# A minibinder against CbbY

A tryptophan on a loop marks this site on CbbY, a protein from Gammaproteobacteria, and several acidic residues lie across the same surface. All structures and binding effects described here were computed, so they are predictions, not measurements.

Target sequence: MALKAIIFDVDGTLANTEHDVHLKAFNEAFDFFELDWYWDSELYGELLSVSGGKERLSHFIQKYNPKLTSPLTKDDIAKIHKKKTDIFINKITDGYISLRVGVERLINDALDNHLRLAIATTTSYENVKAILVSALGEEALNNFEIIAAGDIVDKKKPSPEIYNYVLEKMNLNANECIAIEDSEIGFNSSSAAGLRTLITVSEYTMTKNFEGALVVLDHLGEESQPFWIINGPLSSHTMVSVDYIKELYECTR

Starting binder: NRKKELLEKVIERIREMIEQILIRILGVSEEEVEDVVPEIMDLLDDEEEMEEFIRYLYKRATNKEDKRLVDDLKFYLRAYRKLVKQ

In silico complex, binder last:
Amino acid sequence: MALKAIIFDVDGTLANTEHDVHLKAFNEAFDFFELDWYWDSELYGELLSVSGGKERLSHFIQKYNPKLTSPLTKDDIAKIHKKKTDIFINKITDGYISLRVGVERLINDALDNHLRLAIATTTSYENVKAILVSALGEEALNNFEIIAAGDIVDKKKPSPEIYNYVLEKMNLNANECIAIEDSEIGFNSSSAAGLRTLITVSEYTMTKNFEGALVVLDHLGEESQPFWIINGPLSSHTMVSVDYIKELYECTR
Amino acid sequence: NRKKELLEKVIERIREMIEQILIRILGVSEEEVEDVVPEIMDLLDDEEEMEEFIRYLYKRATNKEDKRLVDDLKFYLRAYRKLVKQ
Repeated sequence: MALKAIIFDVDGTLANTEHDVHLKAFNEAFDFFELDWYWDSELYGELLSVSGGKERLSHFIQKYNPKLTSPLTKDDIAKIHKKKTDIFINKITDGYISLRVGVERLINDALDNHLRLAIATTTSYENVKAILVSALGEEALNNFEIIAAGDIVDKKKPSPEIYNYVLEKMNLNANECIAIEDSEIGFNSSSAAGLRTLITVSEYTMTKNFEGALVVLDHLGEESQPFWIINGPLSSHTMVSVDYIKELYECTR
Repeated sequence: NRKKELLEKVIERIREMIEQILIRILGVSEEEVEDVVPEIMDLLDDEEEMEEFIRYLYKRATNKEDKRLVDDLKFYLRAYRKLVKQ
């Protein structure tokens, strides 16, 4: 089967948004609503086991029983998350984050090689748009045939549903595509959809087990910043190109 | 063990990046950089001092490539901190 598409995750994969933007936006939203809550990096790493911002808030409240003056409704959680999303978008548009090493280069390389591009993410469409437009310009949205984001599916990662949605909309078989992910939850999702998956770890996932991934890297690499193969076959390649992806893809069949 | 190997490799990447940053952003000579790198590496366990160094680097990073280099250093510093705390 010939490789036809690359399906990207967003948070931790396209940009290192979890620590630099999401975590900070959550804490600022808590301050705005005068909730005496603070998420440090260690707690946030644990909370990342839950996909979705609203789901993460609900999980935090239920598992950690934080201080509340009155019970929060679903509407209250949605308001907190909406404020967090607004803060997130403002940080991105203020130039708070750049794309990870090699991401822009690989997107352009894929387009030059006539690969179809898609996004499969639990983050909101608004967040994806803010990241892509800020980093690559408004026309970058058109380079992605499908942007599957947020509540477009009922079950979030690690369920394969978001990846199956993309495959169905693109009319592609899983064995014609490669997924790029940064997390165990994302890898479990893409693997359950039958996708061969390349991992670029985040600071939250570097120690996680990605057995069965095509390769586990620190980033996609640039000419001046070669990647580190954390786990997987040795290679003379120093950066992820379409040629390298095709080699990994064909070696695994 | 795997955690120890990851930590050693992360430290090596931090060292390589600090050397590159000192030369490219701060203009430290290739002859002097070997003397300066250890002084910066001594800050790995001093988060406040390292954060001040990072802010200083951003003031000096005037182009997109230099800013990305500082962003990458931050990534490895956070990875280091997580590996040490575990």

Helix 1 of the 86-residue binder lay against that tryptophan, W228. Helix 4 rested its F75 on the target's V201, S202, E203 and M206, and formed salt bridges with the target's D20, E104, E203 and E222. Each design carried a pair of binder swaps and was compared with the template, the best design up to then.

## Helix 4 and the loop around E203

With M to V at position 17 and K to I at position 82, the first design outperformed the start in silico and became the template. Position 17 had no lasting target contact either way. I82 gave up lysine's hydrogen bond to the target's S41 but still lay against E203 and Y204, so nonpolar contact may suffice there.

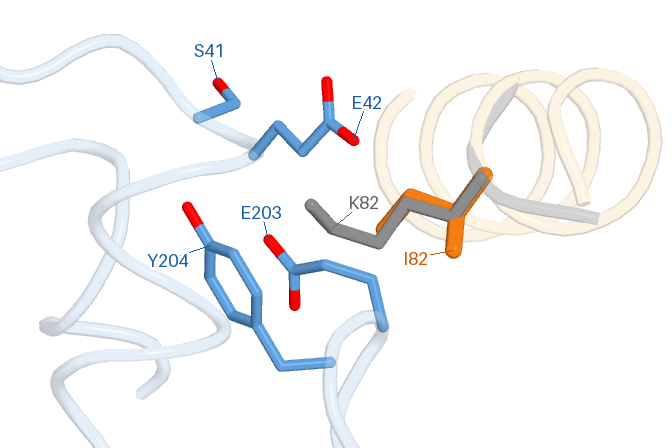
K to I at position 82 near the target's S41, E203 and Y204, with the old side chain gray, the new one orange and target residues blue. In every panel, a dashed line is a polar contact in that particular model; only those that persist from model to model count as bonds in the text.

Swapping L to K at position 6 and F to M at position 75 underperformed heavily in silico. L6 had covered the target's M206, T207 and W228, whereas lysine only grazed T207 and K208. M75 kept the ring's partners, but the binder shifted and lost further contacts with W228, M206 and D20. Losing a hydrophobic anchor on helix 1 may have contributed.

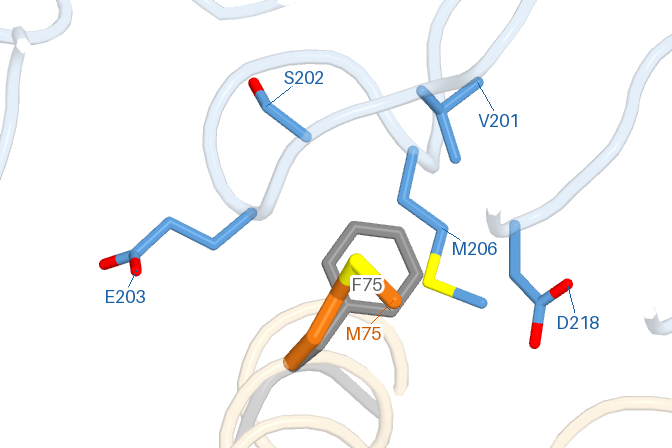
F to M at position 75 by the target's S202, E203, M206 and D218, with the old binder overlaid on the new pose.

## Around W228 and D218

R to I at position 13, with D to H at position 71, underperformed the template. I13 still touched the target's W228 but could not replace arginine's salt bridge to D218, and H71 dropped the hydrogen bond to the target's S98. The binder moved, taking its L6 and K9 off the tryptophan.

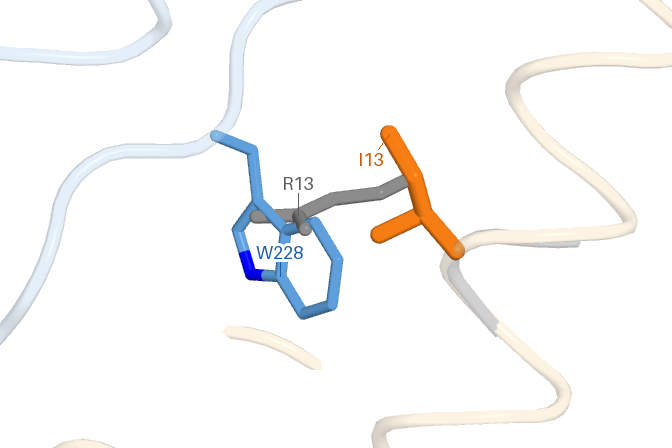
R to I at position 13 beside the target's W228, with the old binder overlaid on the new pose.

The design with R to Y at position 13 and L to Y at position 83 underperformed by a wide margin. R13 had engaged the target's D218 and W228, while L83 had only brushed T207. The variant could not be placed reliably, so what either tyrosine did was unknown.

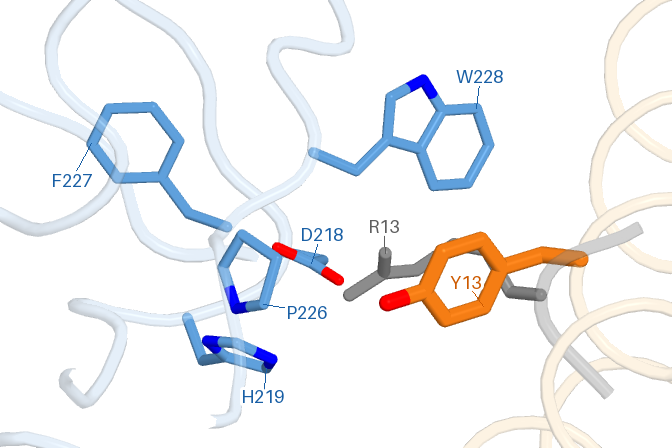
R to Y at position 13 near the target's D218, P226 and W228.

K to N at position 64 and Y to D at position 76 together underperformed severely. K64 had paired with the target's E104, and Y76 had hydrogen-bonded to D218. No dependable pose emerged, though trading a positive charge for a negative one plausibly suited this acidic surface poorly.

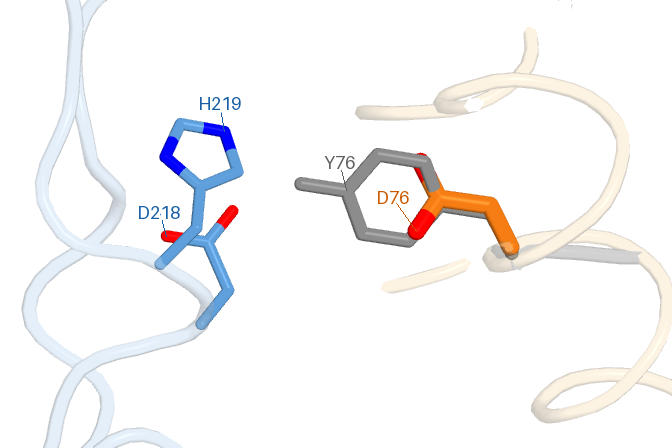
Y to D at position 76 by the target's D218 and H219, with the variant overlaid on the earlier design's pose.

## The middle of helix 4 and its neighbors

Combining K to M at position 74 with F to L at position 75 underperformed in silico. Uncharged M74 lost the salt bridge to the target's D20. The smaller L75 kept E203 and M206 but no longer reached S202.

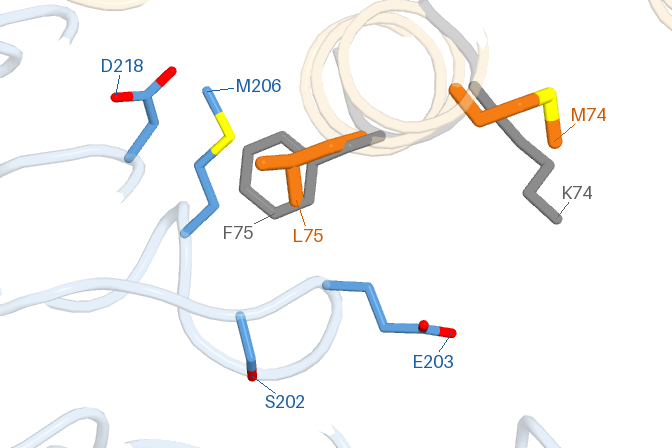
F to L at position 75 and K to M at position 74, with the target's S202, E203 and M206 and the old binder overlaid on the new pose.

R to K at position 13, paired with K to I at position 67, outperformed the template and replaced it. K13 stayed on the target's W228 without the D218 salt bridge, which was evidently dispensable. I67 brushed the target's S98, where lysine had made no lasting contact, and the binder's F75 regained V201. These small changes did not reveal which swap mattered.

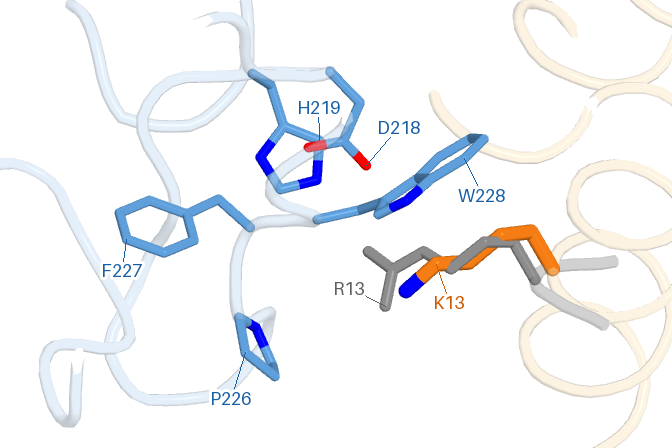
R to K at position 13 near the target's D218, P226 and W228.

With F to Y at position 75 and A to V at position 79, the design underperformed badly. Y75 kept the ring's contacts and added a hydrogen bond to the target's V201 backbone. V79 touched E203 and M206 as alanine had, but the binder's V10 left M206. The branched valine may have crowded that spot.

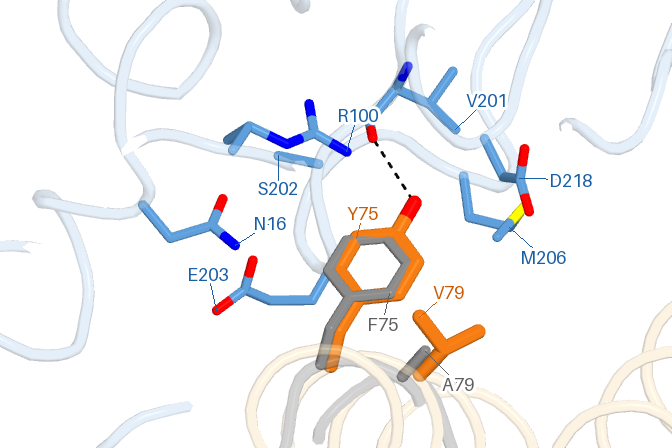
F to Y at position 75 and A to V at position 79 by the target's V201, E203 and M206.

L to I at position 69 plus A to E at position 79 also underperformed greatly. L69 had only skimmed the target's Q225, while A79 had sat against E203 and M206. The resulting pose was too uncertain to read, but glutamate would probably bring both bulk and charge repulsion beside E203.

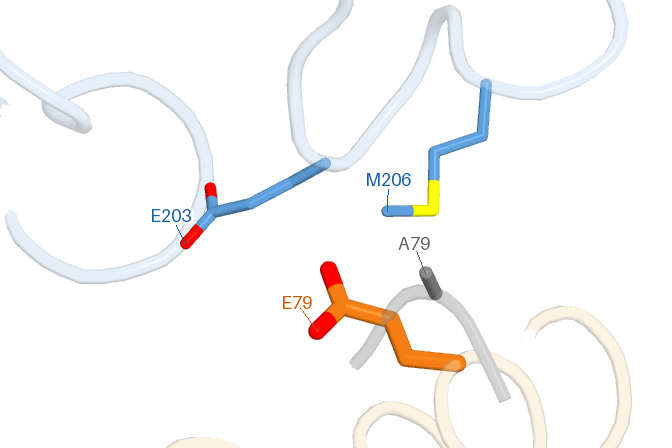
A to E at position 79 next to the target's E203 and M206.

A design bearing K to V at position 9 and F to L at position 75 underperformed sharply. V9 met the target's W228 as lysine had, but L75 fell short of V201. The binder's V10 also lost M206, and its A79 and I82 lost E203, suggesting that the aromatic ring had helped seat the surrounding residues.

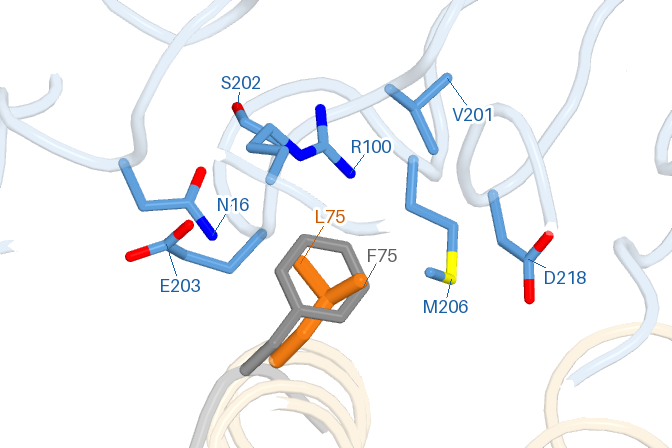
F to L at position 75 among the target's V201, S202, E203 and M206.

## The Q225 loop and the acidic rim

Y to F at position 58 and D to N at position 72 outperformed the template in silico, and both were carried forward. Position 58, on helix 3, stayed off the target. N72 kept the hydrogen bond to the target's Q225 and added contact with V101, while helix 1 gained hydrogen bonds to the target backbone at S224, P226 and I230. Removing a negative charge near D218 may have helped, though it was not tested alone.

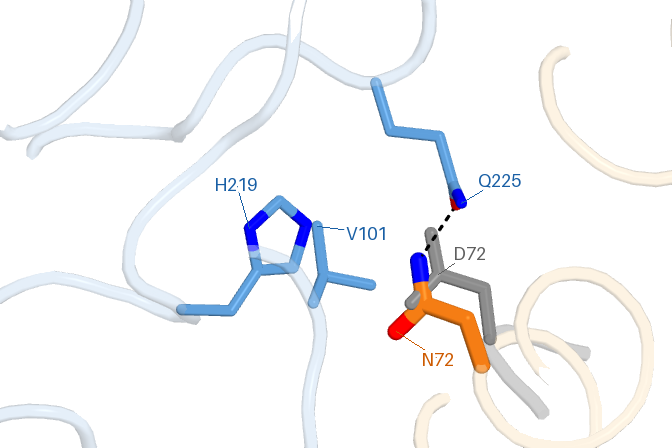
D to N at position 72 with the target's V101, H219 and Q225.

Swapping K to L at position 9 and R to W at position 78 underperformed the new template. L9 kept lysine's contact with the target's W228. W78 hydrogen-bonded to the target's H19 and reached S41, but gave up arginine's salt bridges to D20 and E203, probably a poor trade between two acids.

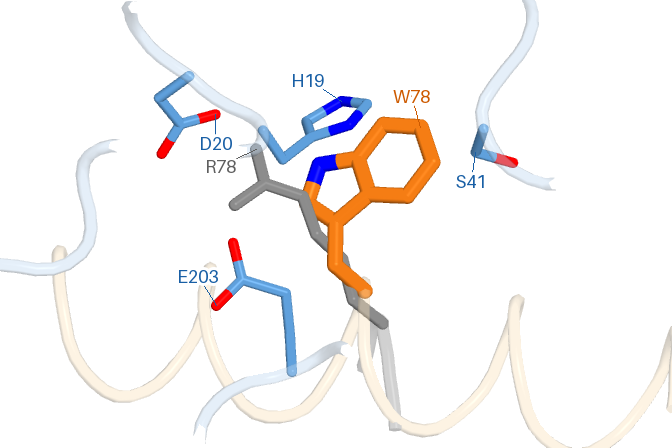
R to W at position 78 by the target's H19, D20, S41 and E203.

K to F at position 13, together with Q to S at position 20, underperformed in silico. F13 lay on the target's W228 but could not hydrogen-bond to the P226 backbone as lysine had. The shorter S20 lost glutamine's bond to the target's S224 backbone.

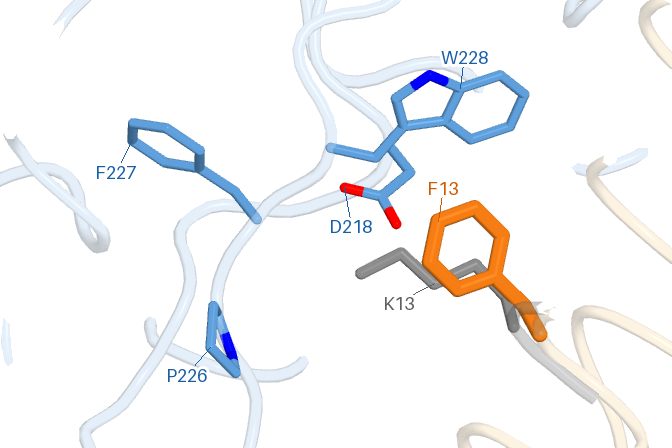
K to F at position 13 near the target's P226 and W228.

## Helix 2

The design with D to E at position 42 and L to F at position 44 performed about level with the template, which was kept. Neither position held a target contact before or after, and hydrogen bonds elsewhere were rearranged to no clear effect.

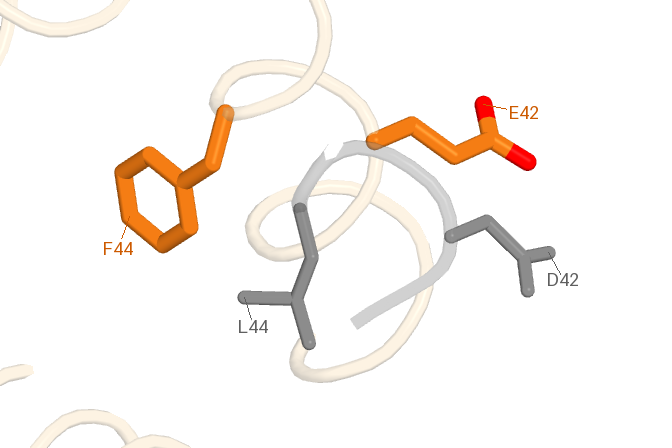
D to E at position 42 and L to F at position 44, with no target residue near enough to draw.

## Helix 4 and the end of helix 1

V to H at position 17 and F to Y at position 75 roughly matched the template in silico and were not retained. H17 hydrogen-bonded to the target's Q225, which valine had only grazed. Y75 left M206 and bonded to the target's R100 and the backbone of V201 and D218, while the binder's K13 and Q20 lost their bonds to the target backbone. Tyrosine's tolerance here suggested that V79 had contributed to the earlier drop, though H17 may have compensated.

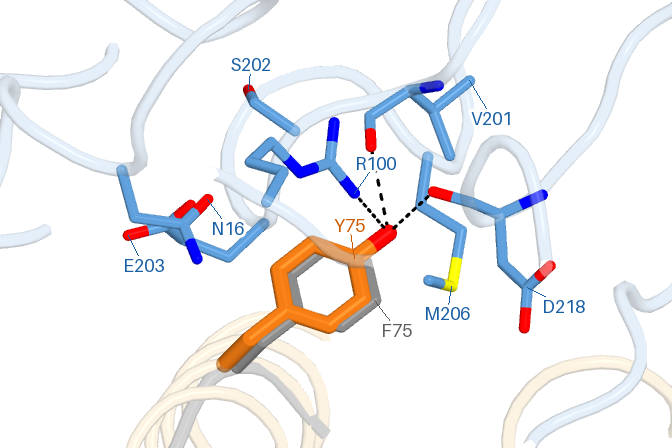
F to Y at position 75 with the target's R100, V201, E203 and D218.

R to H at position 24, with F to D at position 75, underperformed by a large margin. H24 lost a faint contact with the target's S224. D75 hydrogen-bonded to the target's N16 but abandoned the ring's packing and put a negative charge near E203, the likelier cost.

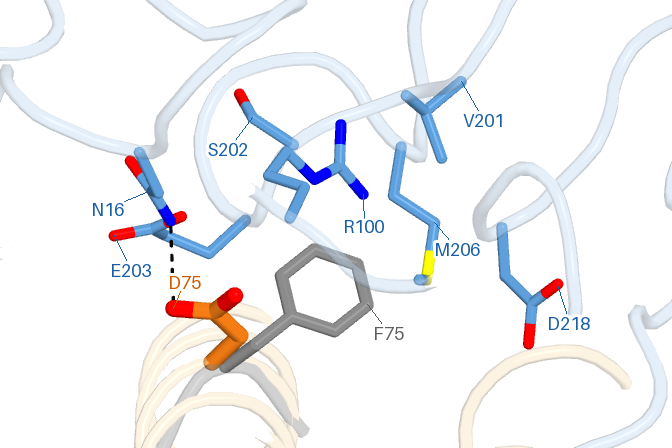
F to D at position 75 near the target's N16, E203 and M206.

Y to H at position 76 and I to L at position 82 underperformed the template. H76 kept the hydrogen bond to the target's D218 but lost tyrosine's packing there and its bond to H219. L82 retained the target's E203 and Y204 and added S41, so the contacts pointed more toward position 76.

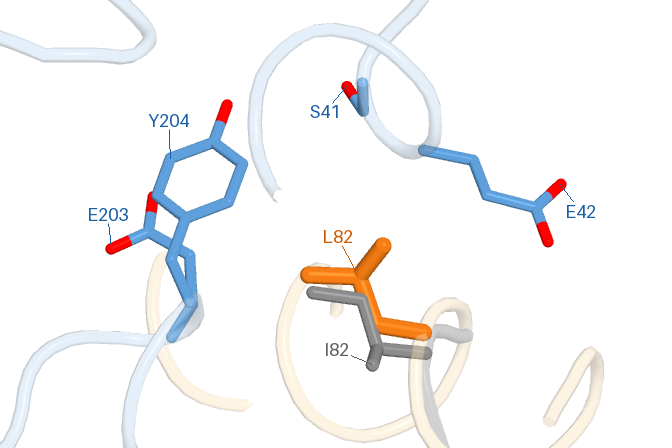
I to L at position 82 by the target's S41, E203 and Y204.

## What CbbY wants from a binder

The best design overall carried K13, V17, F58, I67, N72 and I82, and far outperformed the start in silico, with a confidently predicted interface.

Final binder: NRKKELLEKVIEKIREVIEQILIRILGVSEEEVEDVVPEIMDLLDDEEEMEEFIRYLFKRATNKEDIRLVDNLKFYLRAYRILVKQ

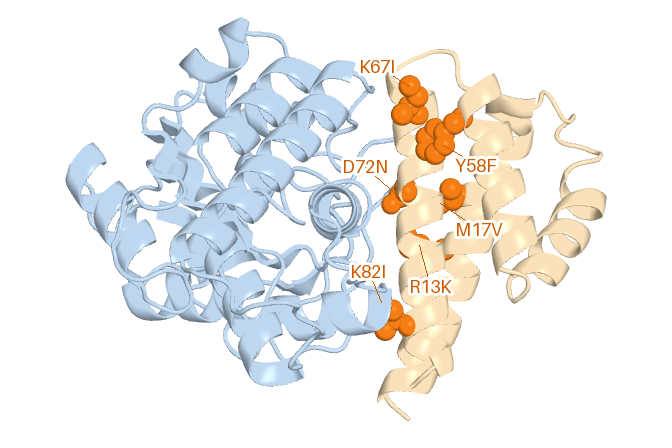
The final complex, with the target pale blue, the binder pale orange and side chains that differ from the start as orange spheres.

On helix 4, the predictions favored an aromatic ring at position 75 against the target's V201 to M206 loop, a small alanine at 79, and tyrosine at 76 for the target's D218 and H219. Positive side chains at 64, 68, 74 and 78 met the target's E104, E222, D20 and E203. Neutral N72 and nonpolar I67 and I82 were also favored, although each arrived with a second swap.

On helix 1, the predictions favored nonpolar L6 and V10 around the target's W228 and M206. Long, polar side chains at 13 and 20 reached the target's backbone, with K13 also lying on the tryptophan.

The predictions argued against new acids at 75, 76 or 79, non-aromatic residues at 75, isoleucine or rings at 13, and removing the positive charges that faced the target's acids.